The target was cyclic pyranopterin monophosphate synthase from Heliobacterium modesticaldum.

Target sequence: MDPLTHFDEKGGARMVDVSLKGDTRREAVARGRVLMHRDTFRRVRDGQIAKGDVLAVARLAGIMAAKRTSDLIPLCHPLSLTGVDLHFTLDELHSTVEIESRVKTTGKTGVEMEALTAVSVAALTIYDMCKAMDKNMVVSDIRLVEKTGGKSGHYIREE

Starting minibinder sequence: SLIEEARRIAETMDDDTFFLRVFKTAAQLAVMSAQWGLEEQLREVLGNLERWAAWPENPEDVREKLREIIALLRAR

Predicted structure:
């Protein structure tokens, strides 16, 4: 249509054509936690050495989930992730497994949902492996902590 | 298929203790990774299964099932 062509020939129309924009690096960090009975926590901690590492399995489940986020979250599109990792911290005083995900891509959309999904599935995988021992575990505080790249700029959660 | 045979073996794994449940979960994760064509993910999961299959304090019946699953998924 000619009226749309006139808007498109203004500098604004060309500035809206995102197909001409280069990809940017985008990164997101999410966190969550699993609260446990002290005996359950000790089993998870002690398993890291020889007898099956709950956290190693949960890390890999979280990575898989990040890559499958578009199959689960209806508004998410498939993305080519350039990095996915999870880190766990064992809080002895509170019998808590702290979970952090970091997801990276080069592209035109952010990866905050991939980071949140990774933490969520890692936490649920821990829960599922331990639930026969501990019926009262709580998955909590799943939240975006940091986001970089894109037009929104740098986001950091104040905690 | 070799993936389906690996899945059937994983389903037979004992999960009555805490650590046996970990091994079964990892075995199923390997099958899922293969089903979805996630090759780098599968390589990492198989590495974990190999370490546990090689650990002499783990029960031999578990170690044997892990070795079978590893062999099937690598052969596909």
């Amino acid at each position: 249509m000619d009226p749309l062509t006139h808007f498109d020939e203004k500098g604004g129309a060309r500035m809206v054509d995102v197909s001409l924009k280069g990809d940017t690096r985008r990164e997101a960090v999410a966190r969550g936690r699993v609260l446990m009975h002290r005996d359950t926590f000790r089993r998870v901690r002690d398993g890291q050495i020889a007898k099956g590492d709950v956290l190693a399995v949960a890390r890999l489940a979280g990575i898989m989930a990040a890559k499958r986020t578009s199959d689960l979250i209806p508004l998410c599109h498939p993305l080519s992730l350039t990095g996915v990792d999870l880190h766990f911290t064992l809080d002895e005083l509170h019998s808590t497994v702290e979970i952090e995900s970091r997801v990276k891509t080069t592209g035109k959309t952010g990866v905050e949902m991939e980071a949140l999904t990774a933490v969520s599935v890692a936490a649920l995988t821990i829960y599922d492996m331990c639930k026969a021992m501990d019926k009262n575990m709580v998955v909590s505080d799943i939240r975006l902590v940091e986001k970089t790249g894109g037009k929104s700029g740098h986001y950091i959660r104040e905690e | 298929s070799l993936i389906e045979e690996a899945r059937r073996i994983a389903e037979t794994m004992d999960d009555d203790t805490f650590f046996l449940r970990v091994f079964k979960t990892a075995a199923q994760l390997a099958v899922m990774s293969a089903q979805w064509g996630l090759e780098e993910q599968l390589r990492e999961v198989l590495g974990n299964l190999e370490r546990w299959a090689a650990w002499p304090e783990n029960p031999e019946d578990v170690r044997e099932k892990l070795r079978e699953i590893i062999a099937l998924l690598r052969a596909r």

Every structure here was modelled, and every binding outcome was predicted from those models rather than measured.

The first trial made the substitution W55N in a binder loop, where the tryptophan had rested against target A50. The predicted effect on binding was neutral, so the starting design remained the parent, the best design so far and the base for the next trial. The asparagine formed a hydrogen bond to the backbone of A50, suggesting that a small polar group could stand in for the ring here.

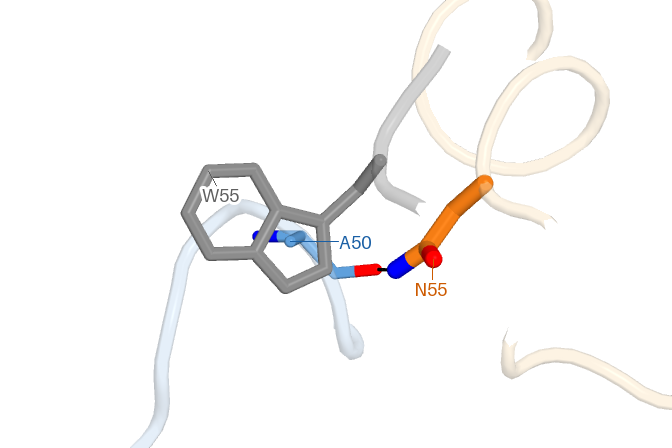
W55N beside target A50, with the old side chain in gray, the new one in orange and the target residue in blue. Only one of the repeated predictions is pictured each time, with dashes for its possible hydrogen bonds; the text goes by what most predictions agree on, which may be fewer bonds.

The second trial combined T25A, W36H and N58I. On the binder's second helix, T25 had touched target V57 and M129, and W36 had lain against target R68, while loop residue N58 only grazed target A50 and K51. This variant was predicted to bind far worse and was dropped. It could not be placed reliably on the target. Shrinking two contacting side chains may have removed needed support, but no single substitution could be blamed.

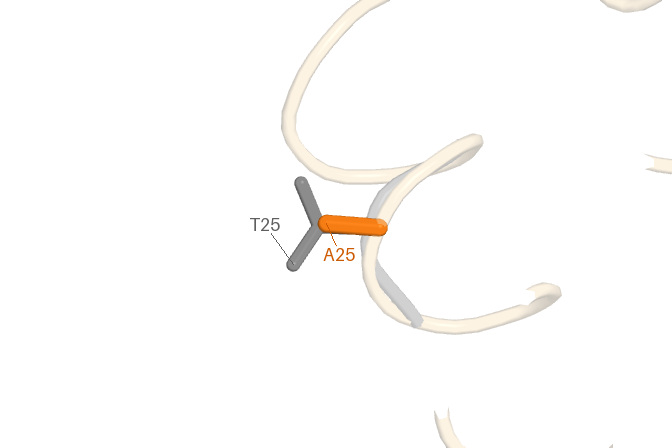
T25A, with the old binder laid onto the new pose and no target residue close enough to draw.

Next came F19W, A26Y and L29W, all on the second helix. F19 had contacted target R43, G47 and K51, A26 had brushed target V57, and L29 had nestled against target L60, A61 and M64. For predicted binding, the combination was highly detrimental, and the parent stayed. No dependable pose emerged, perhaps because three larger aromatic side chains kept the helix from seating.

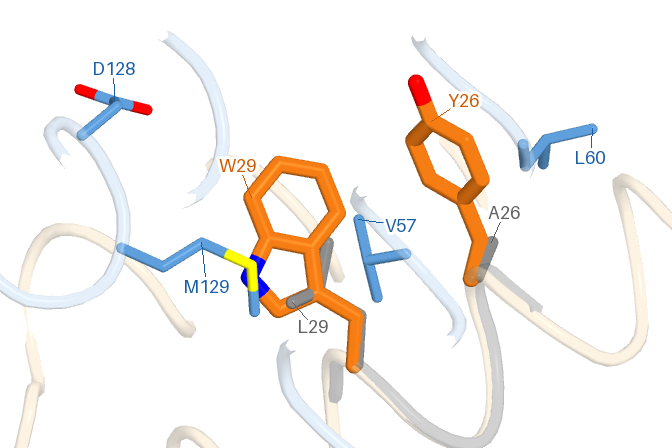
L29W and A26Y near target V57, L60, D128 and M129, with the old binder laid onto the new pose.

Q41W and W52V changed the third helix, where Q41 had touched target L60 and hydrogen bonded to its backbone, and W52 had covered target G52 and V57. For the binder carrying both, predicted association was on par with the parent, which was retained. W41 reached target I63 and K67, and V52 met target A50. New contacts with target I49 and A50 may have offset packing lost by binder M32 and V45.

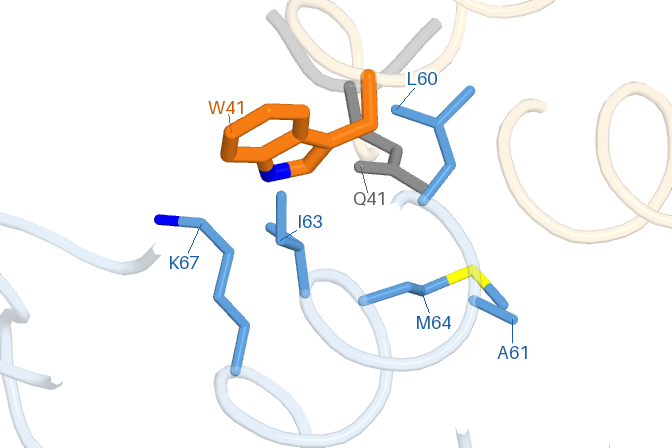
Q41W among target L60, A61, I63, M64 and K67.

The fifth trial introduced L38D, Q41D and E57Q. Binder L38 had leaned on target M64 from a loop, Q41 had engaged target L60, and E57, in another loop, had skimmed target K51. The set was expected to make little difference to binding and was not kept. Both aspartates formed salt bridges with target K67, but binder L29 and M32 lost some hydrophobic packing, so gains and losses plausibly cancelled.

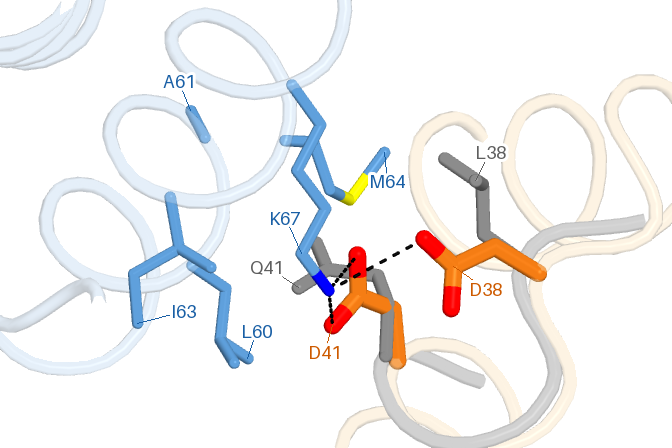
Q41D and L38D near target L60, I63, M64 and K67.

E44W replaced a third-helix glutamate that had made a salt bridge with target R59 and touched target L60. The computed effect on binding was strongly unfavorable, so E44 stayed. The tryptophan lay against target L60 and I63, but the salt bridge vanished and binder Q41 lost its hold on L60. Extra hydrophobic surface was apparently a poor trade for the charge pair and the neighboring hydrogen bond.

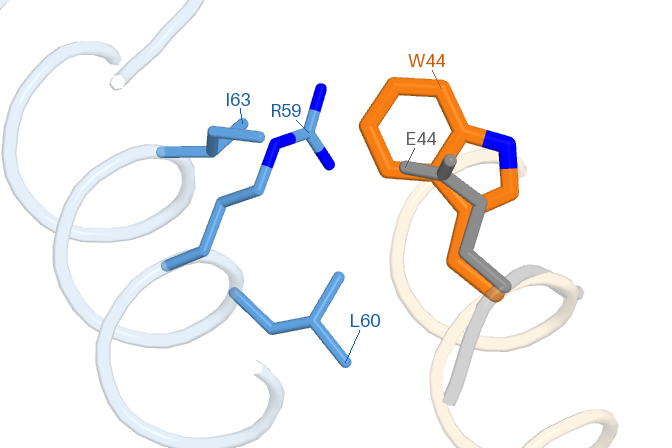
E44W beside target R59, L60 and I63.

W52A was then paired with N58I. The tryptophan had contacted target G52 and V57, while the asparagine had only just reached target A50 and K51. The variant was predicted to bind worse and was set aside. Neither new residue held a steady contact. Losing the ring's packing was a plausible cause, although the earlier variant with valine there had kept a contact and fared about as well as the parent, and N58I may also have contributed.

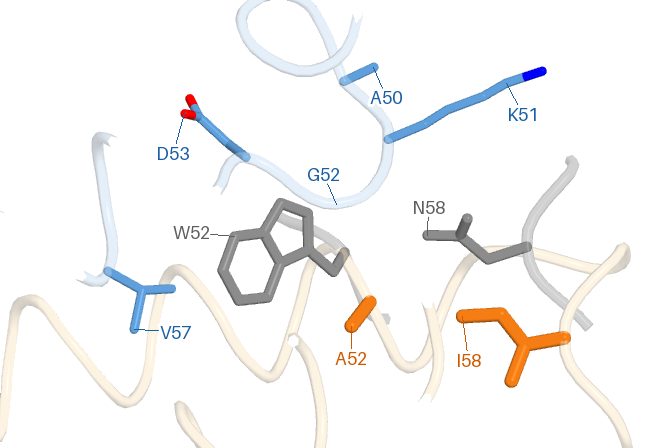
W52A and N58I near target A50, K51, G52, D53 and V57.

F19A trimmed the second-helix phenylalanine that had lain across target R43, G47 and K51. For predicted binding, it was slightly beneficial, and this variant became the parent. The alanine made only glancing contact with K51. The contacts alone did not explain the gain, though a large hydrophobic ring may have been poorly suited to a patch flanked by charged side chains.

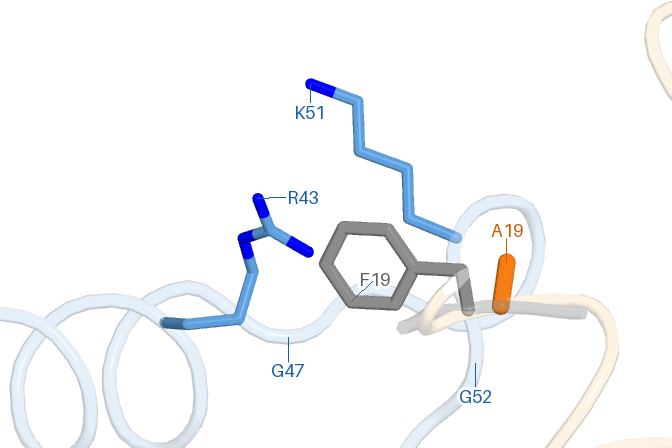
F19A beside target R43, G47, K51 and G52.

On this parent, A19E and F23Q altered two second-helix residues that had lightly touched target K51 and G52, respectively. The modelled association was level with the parent's, and neither substitution was carried forward. E19 formed a salt bridge with target R43 and rested on K51, while binder F18 lost contact with target M133. The new charge pair may have done little more than repay the cost of shedding water.

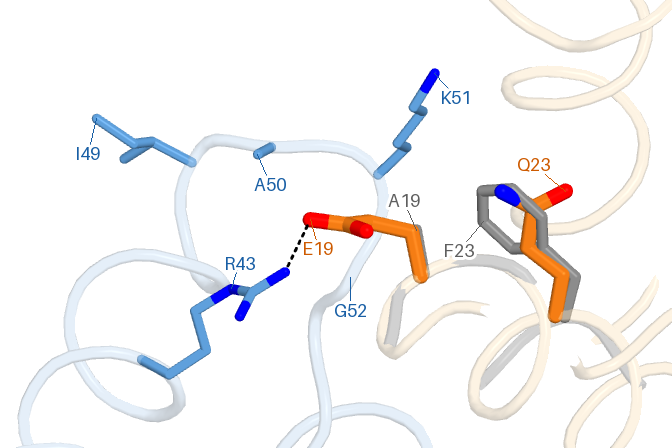
A19E and F23Q near target R43, I49, A50, K51 and G52.

The tenth trial made F18K and R21Q on the second helix. F18 had sat among target R43, V54, C130 and M133. R21 had gripped target D128 through a salt bridge and a backbone hydrogen bond, while touching target M129 and lying near the like charge of target K131. The pair was expected to impair binding severely and was rejected. No reliable binding pose remained. A charge in a largely hydrophobic site and the loss of a salt bridge were both possible causes.

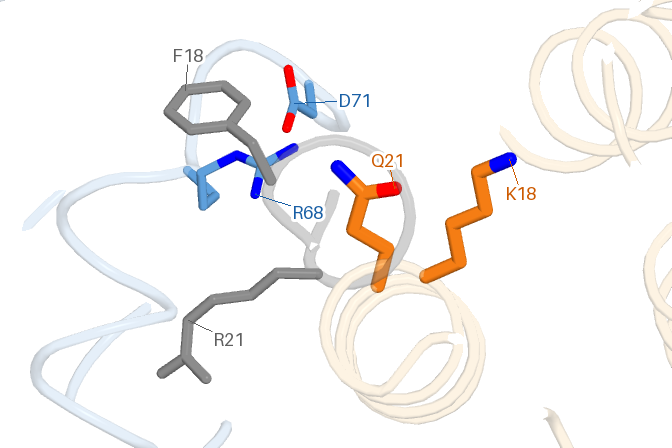
F18K and R21Q with target R68 and D71, the old binder laid onto the new pose.

R21Y changed only the binder arginine that had held target D128 and touched M129. Its predicted effect was strongly unfavorable, and the parent stood. Again the binder had no trustworthy placement. Tyrosine is rigid and uncharged, so it likely could not reproduce the arginine's pairing with D128.

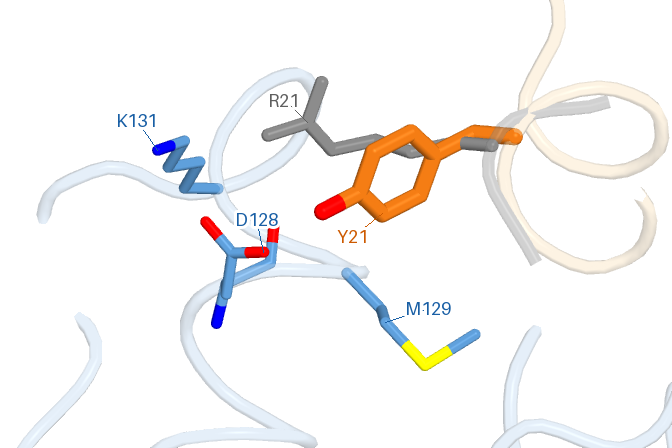
R21Y near target D128, M129 and K131.

A19Q lengthened the binder alanine that had grazed target K51. In the prediction, this variant probably bound worse, and alanine was kept. The glutamine only skimmed target I49 and A50. Binder W52 gained hydrogen bonds to the target backbone, but R21 lost its packing against target M129, and W36 and Q41 lost theirs against target M64. The longer side chain may have nudged the binder away from more useful contacts.

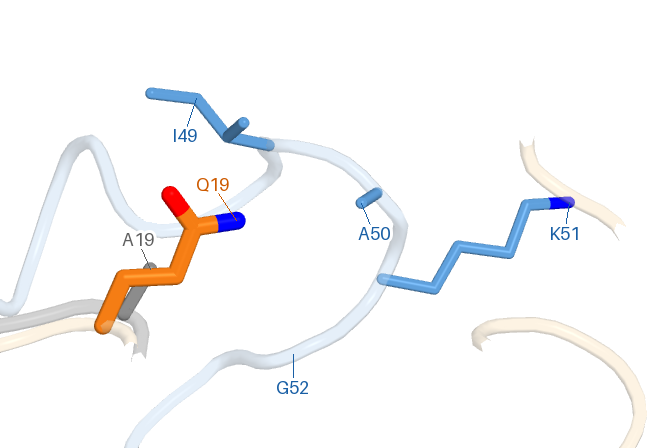
A19Q beside target I49, A50, K51 and G52.

R21H returned to the binder arginine paired with target D128. For modelled binding, histidine was detrimental, and it was not adopted. It still touched target D128 and M129, but made neither the salt bridge nor the backbone hydrogen bond. Together with the tyrosine result, this suggested that the site rewarded arginine's charge and reach more than simple contact.

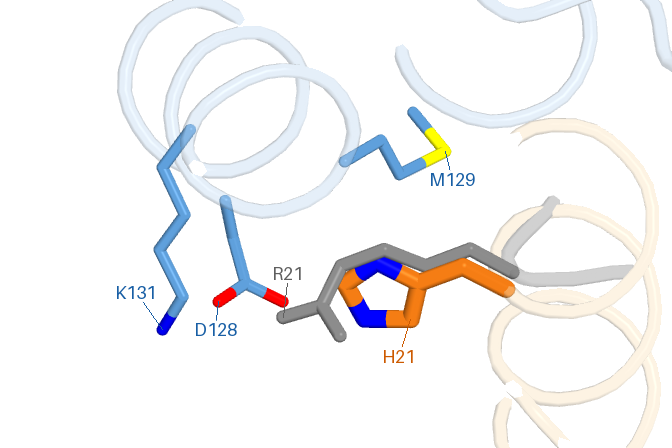
R21H near target D128, M129 and K131.

T25W enlarged the second-helix threonine that had fitted against target V57 and M129. For this binder, predicted association was heavily disfavored relative to the parent, so threonine remained. The tryptophan kept both contacts, added target T125 and D128, and hydrogen bonded to D128, while binder Q41 lost target M64. The richer contacts did not explain the outcome, though the ring may have been too bulky for a closely seated helix.

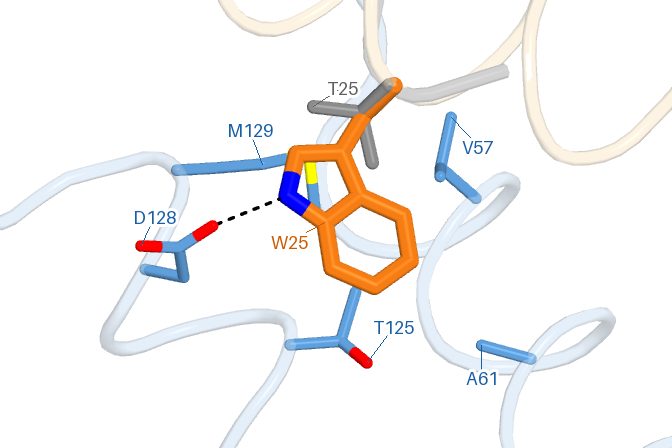
T25W among target V57, A61, T125, D128 and M129.

The fifteenth trial combined V22F, F23S and Q41V. Binder V22 had contacted target G52 and M129, F23 had brushed G52, and Q41 had touched target M64 and bonded to the backbone of target L60. The combination was expected to leave binding about the same, and the parent was unchanged. F22 spread onto target D53, V54 and V57 as well, S23 made no lasting contact, and V41 rested on L60. Broader packing at position 22 may have balanced the lost hydrogen bond and contacts given up by binder T25 and V45.

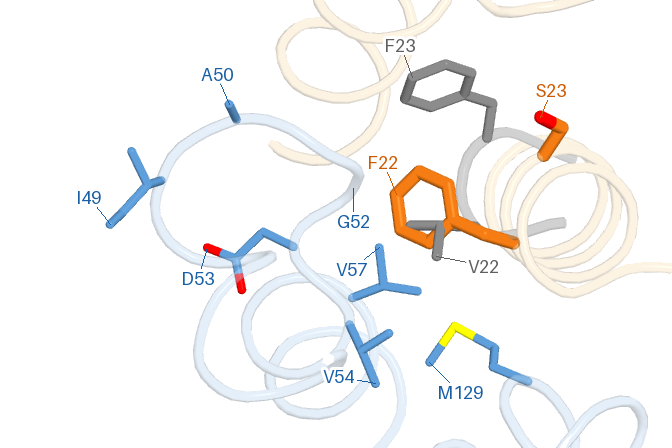
V22F and F23S near target G52, D53, V54, V57 and M129.

S33A and L38A changed residues on the second helix and the following loop, both of which had only grazed target M64. The predicted effect was strongly favorable, and the double variant became the parent. A33 now settled against M64, while A38 remained marginal. Binder Q41 exchanged its hydrogen bond to target L60 for one to target K67 and gained contact with target I63. Alanine favors helices and may have suited the methionine better than serine did, while a smaller residue 38 may have made room. Neither substitution was tested alone.

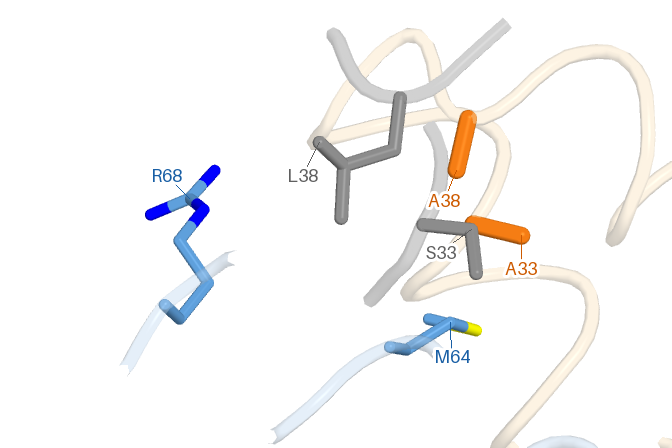
L38A and S33A beside target M64 and R68.

R21E and Q41P followed. Binder R21 had still been paired with target D128, and Q41 had touched target L60, I63 and M64 while bonding to K67. The variant was predicted to bind far worse and was discarded. E21 scarcely reached target M129, and P41 retained only M64. Glutamate would be expected to repel D128, and proline may have disturbed the third helix, although their shares could not be separated.

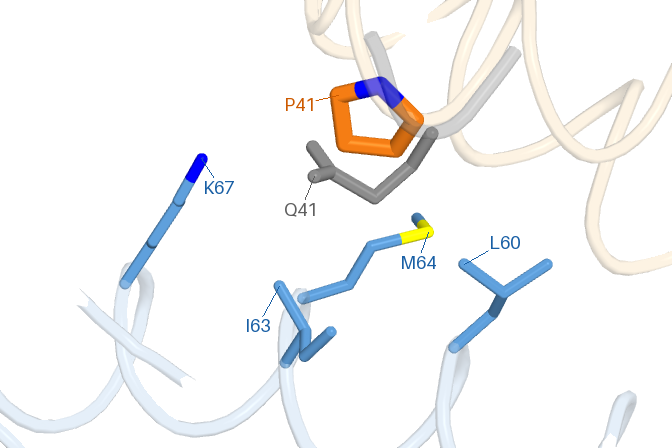
Q41P among target L60, I63, M64 and K67.

Another trial brought together L29R, W52Q and E57T. Binder L29 had occupied the patch formed by target L60, A61 and M64, W52 had loosely skirted target K51, G52, D53 and V57, and E57 had formed a salt bridge with K51. For predicted binding, the set was severely detrimental, and the parent stayed. The model gave no convincing pose. Pressing a charged arginine into the hydrophobic patch was one likely problem, and removing the salt bridge may have been another.

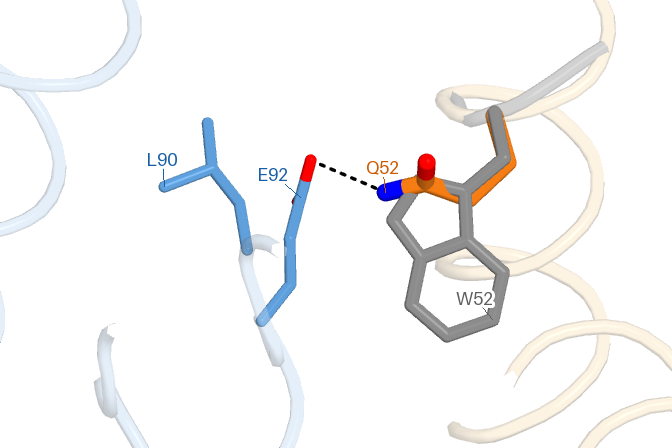
W52Q with target L90 and E92, the old binder laid onto the new pose.

The nineteenth trial made F23I, V45L and N48L. Binder F23 had brushed target G52, while on the third helix V45 had touched target L60 and N48 had just reached target A56 and L60. For the binder carrying all three, predicted association was favored over the parent, and they were kept. I23 made no steady contact, L45 stayed on L60, L48 packed against A56, and binder A26 closed onto target V57. The leucines plausibly matched this nonpolar face of the target helix better, though the gain belonged to the set as a whole.

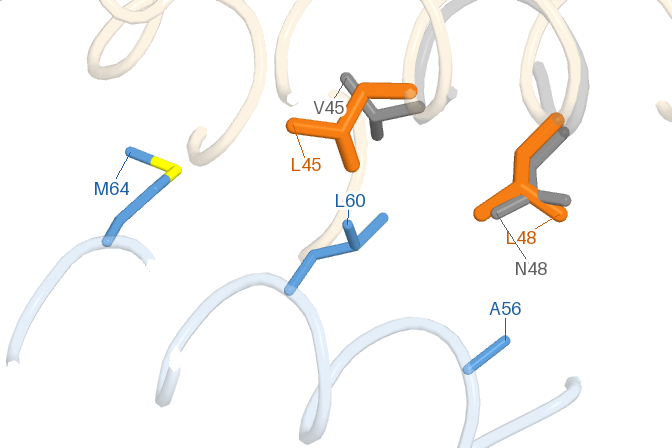
N48L and V45L beside target A56, L60 and M64.

That variant was the best overall. It carried F19A, F23I, S33A, L38A, V45L and N48L, and was predicted to bind far better than the starting design, with a confidently modelled interface.

Final sequence: SLIEEARRIAETMDDDTFALRVIKTAAQLAVMAAQWGAEEQLRELLGLLERWAAWPENPEDVREKLREIIALLRAR

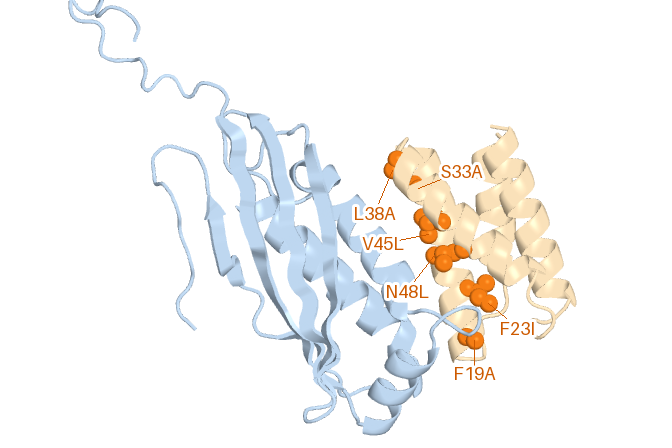
The whole final complex, with the target in pale blue, the binder in pale orange and side chains that differ from the start as orange spheres.

Against this target, the predictions favored a closely fitting, mostly hydrophobic pair of helices held by specific polar contacts. On the binder's second helix, aromatic F18 sat by target V54, C130 and M133, compact V22, T25 and A26 covered the area around target V57 and M129, and nonpolar L29, A33 and W36 gathered around target M64. On the third helix, L45 and L48 met target L60 and A56. Single substitutions gave the clearest support to two charged binder residues, R21 for target D128 and E44 for target R59. Binder Q41 added a hydrogen bond to target K67, though several replacements were tolerated in combination.

The predictions also favored alanines at binder positions 33 and 38 together and, slightly, at 19. They argued against giving up the salt bridges of R21 or E44 and against a bulky ring at 25. Combined substitutions further cautioned against positive charge at 18 or 29, large aromatics at 26 and 29, and proline at 41. Matching the size and chemistry of each site appeared to matter more than adding contacts.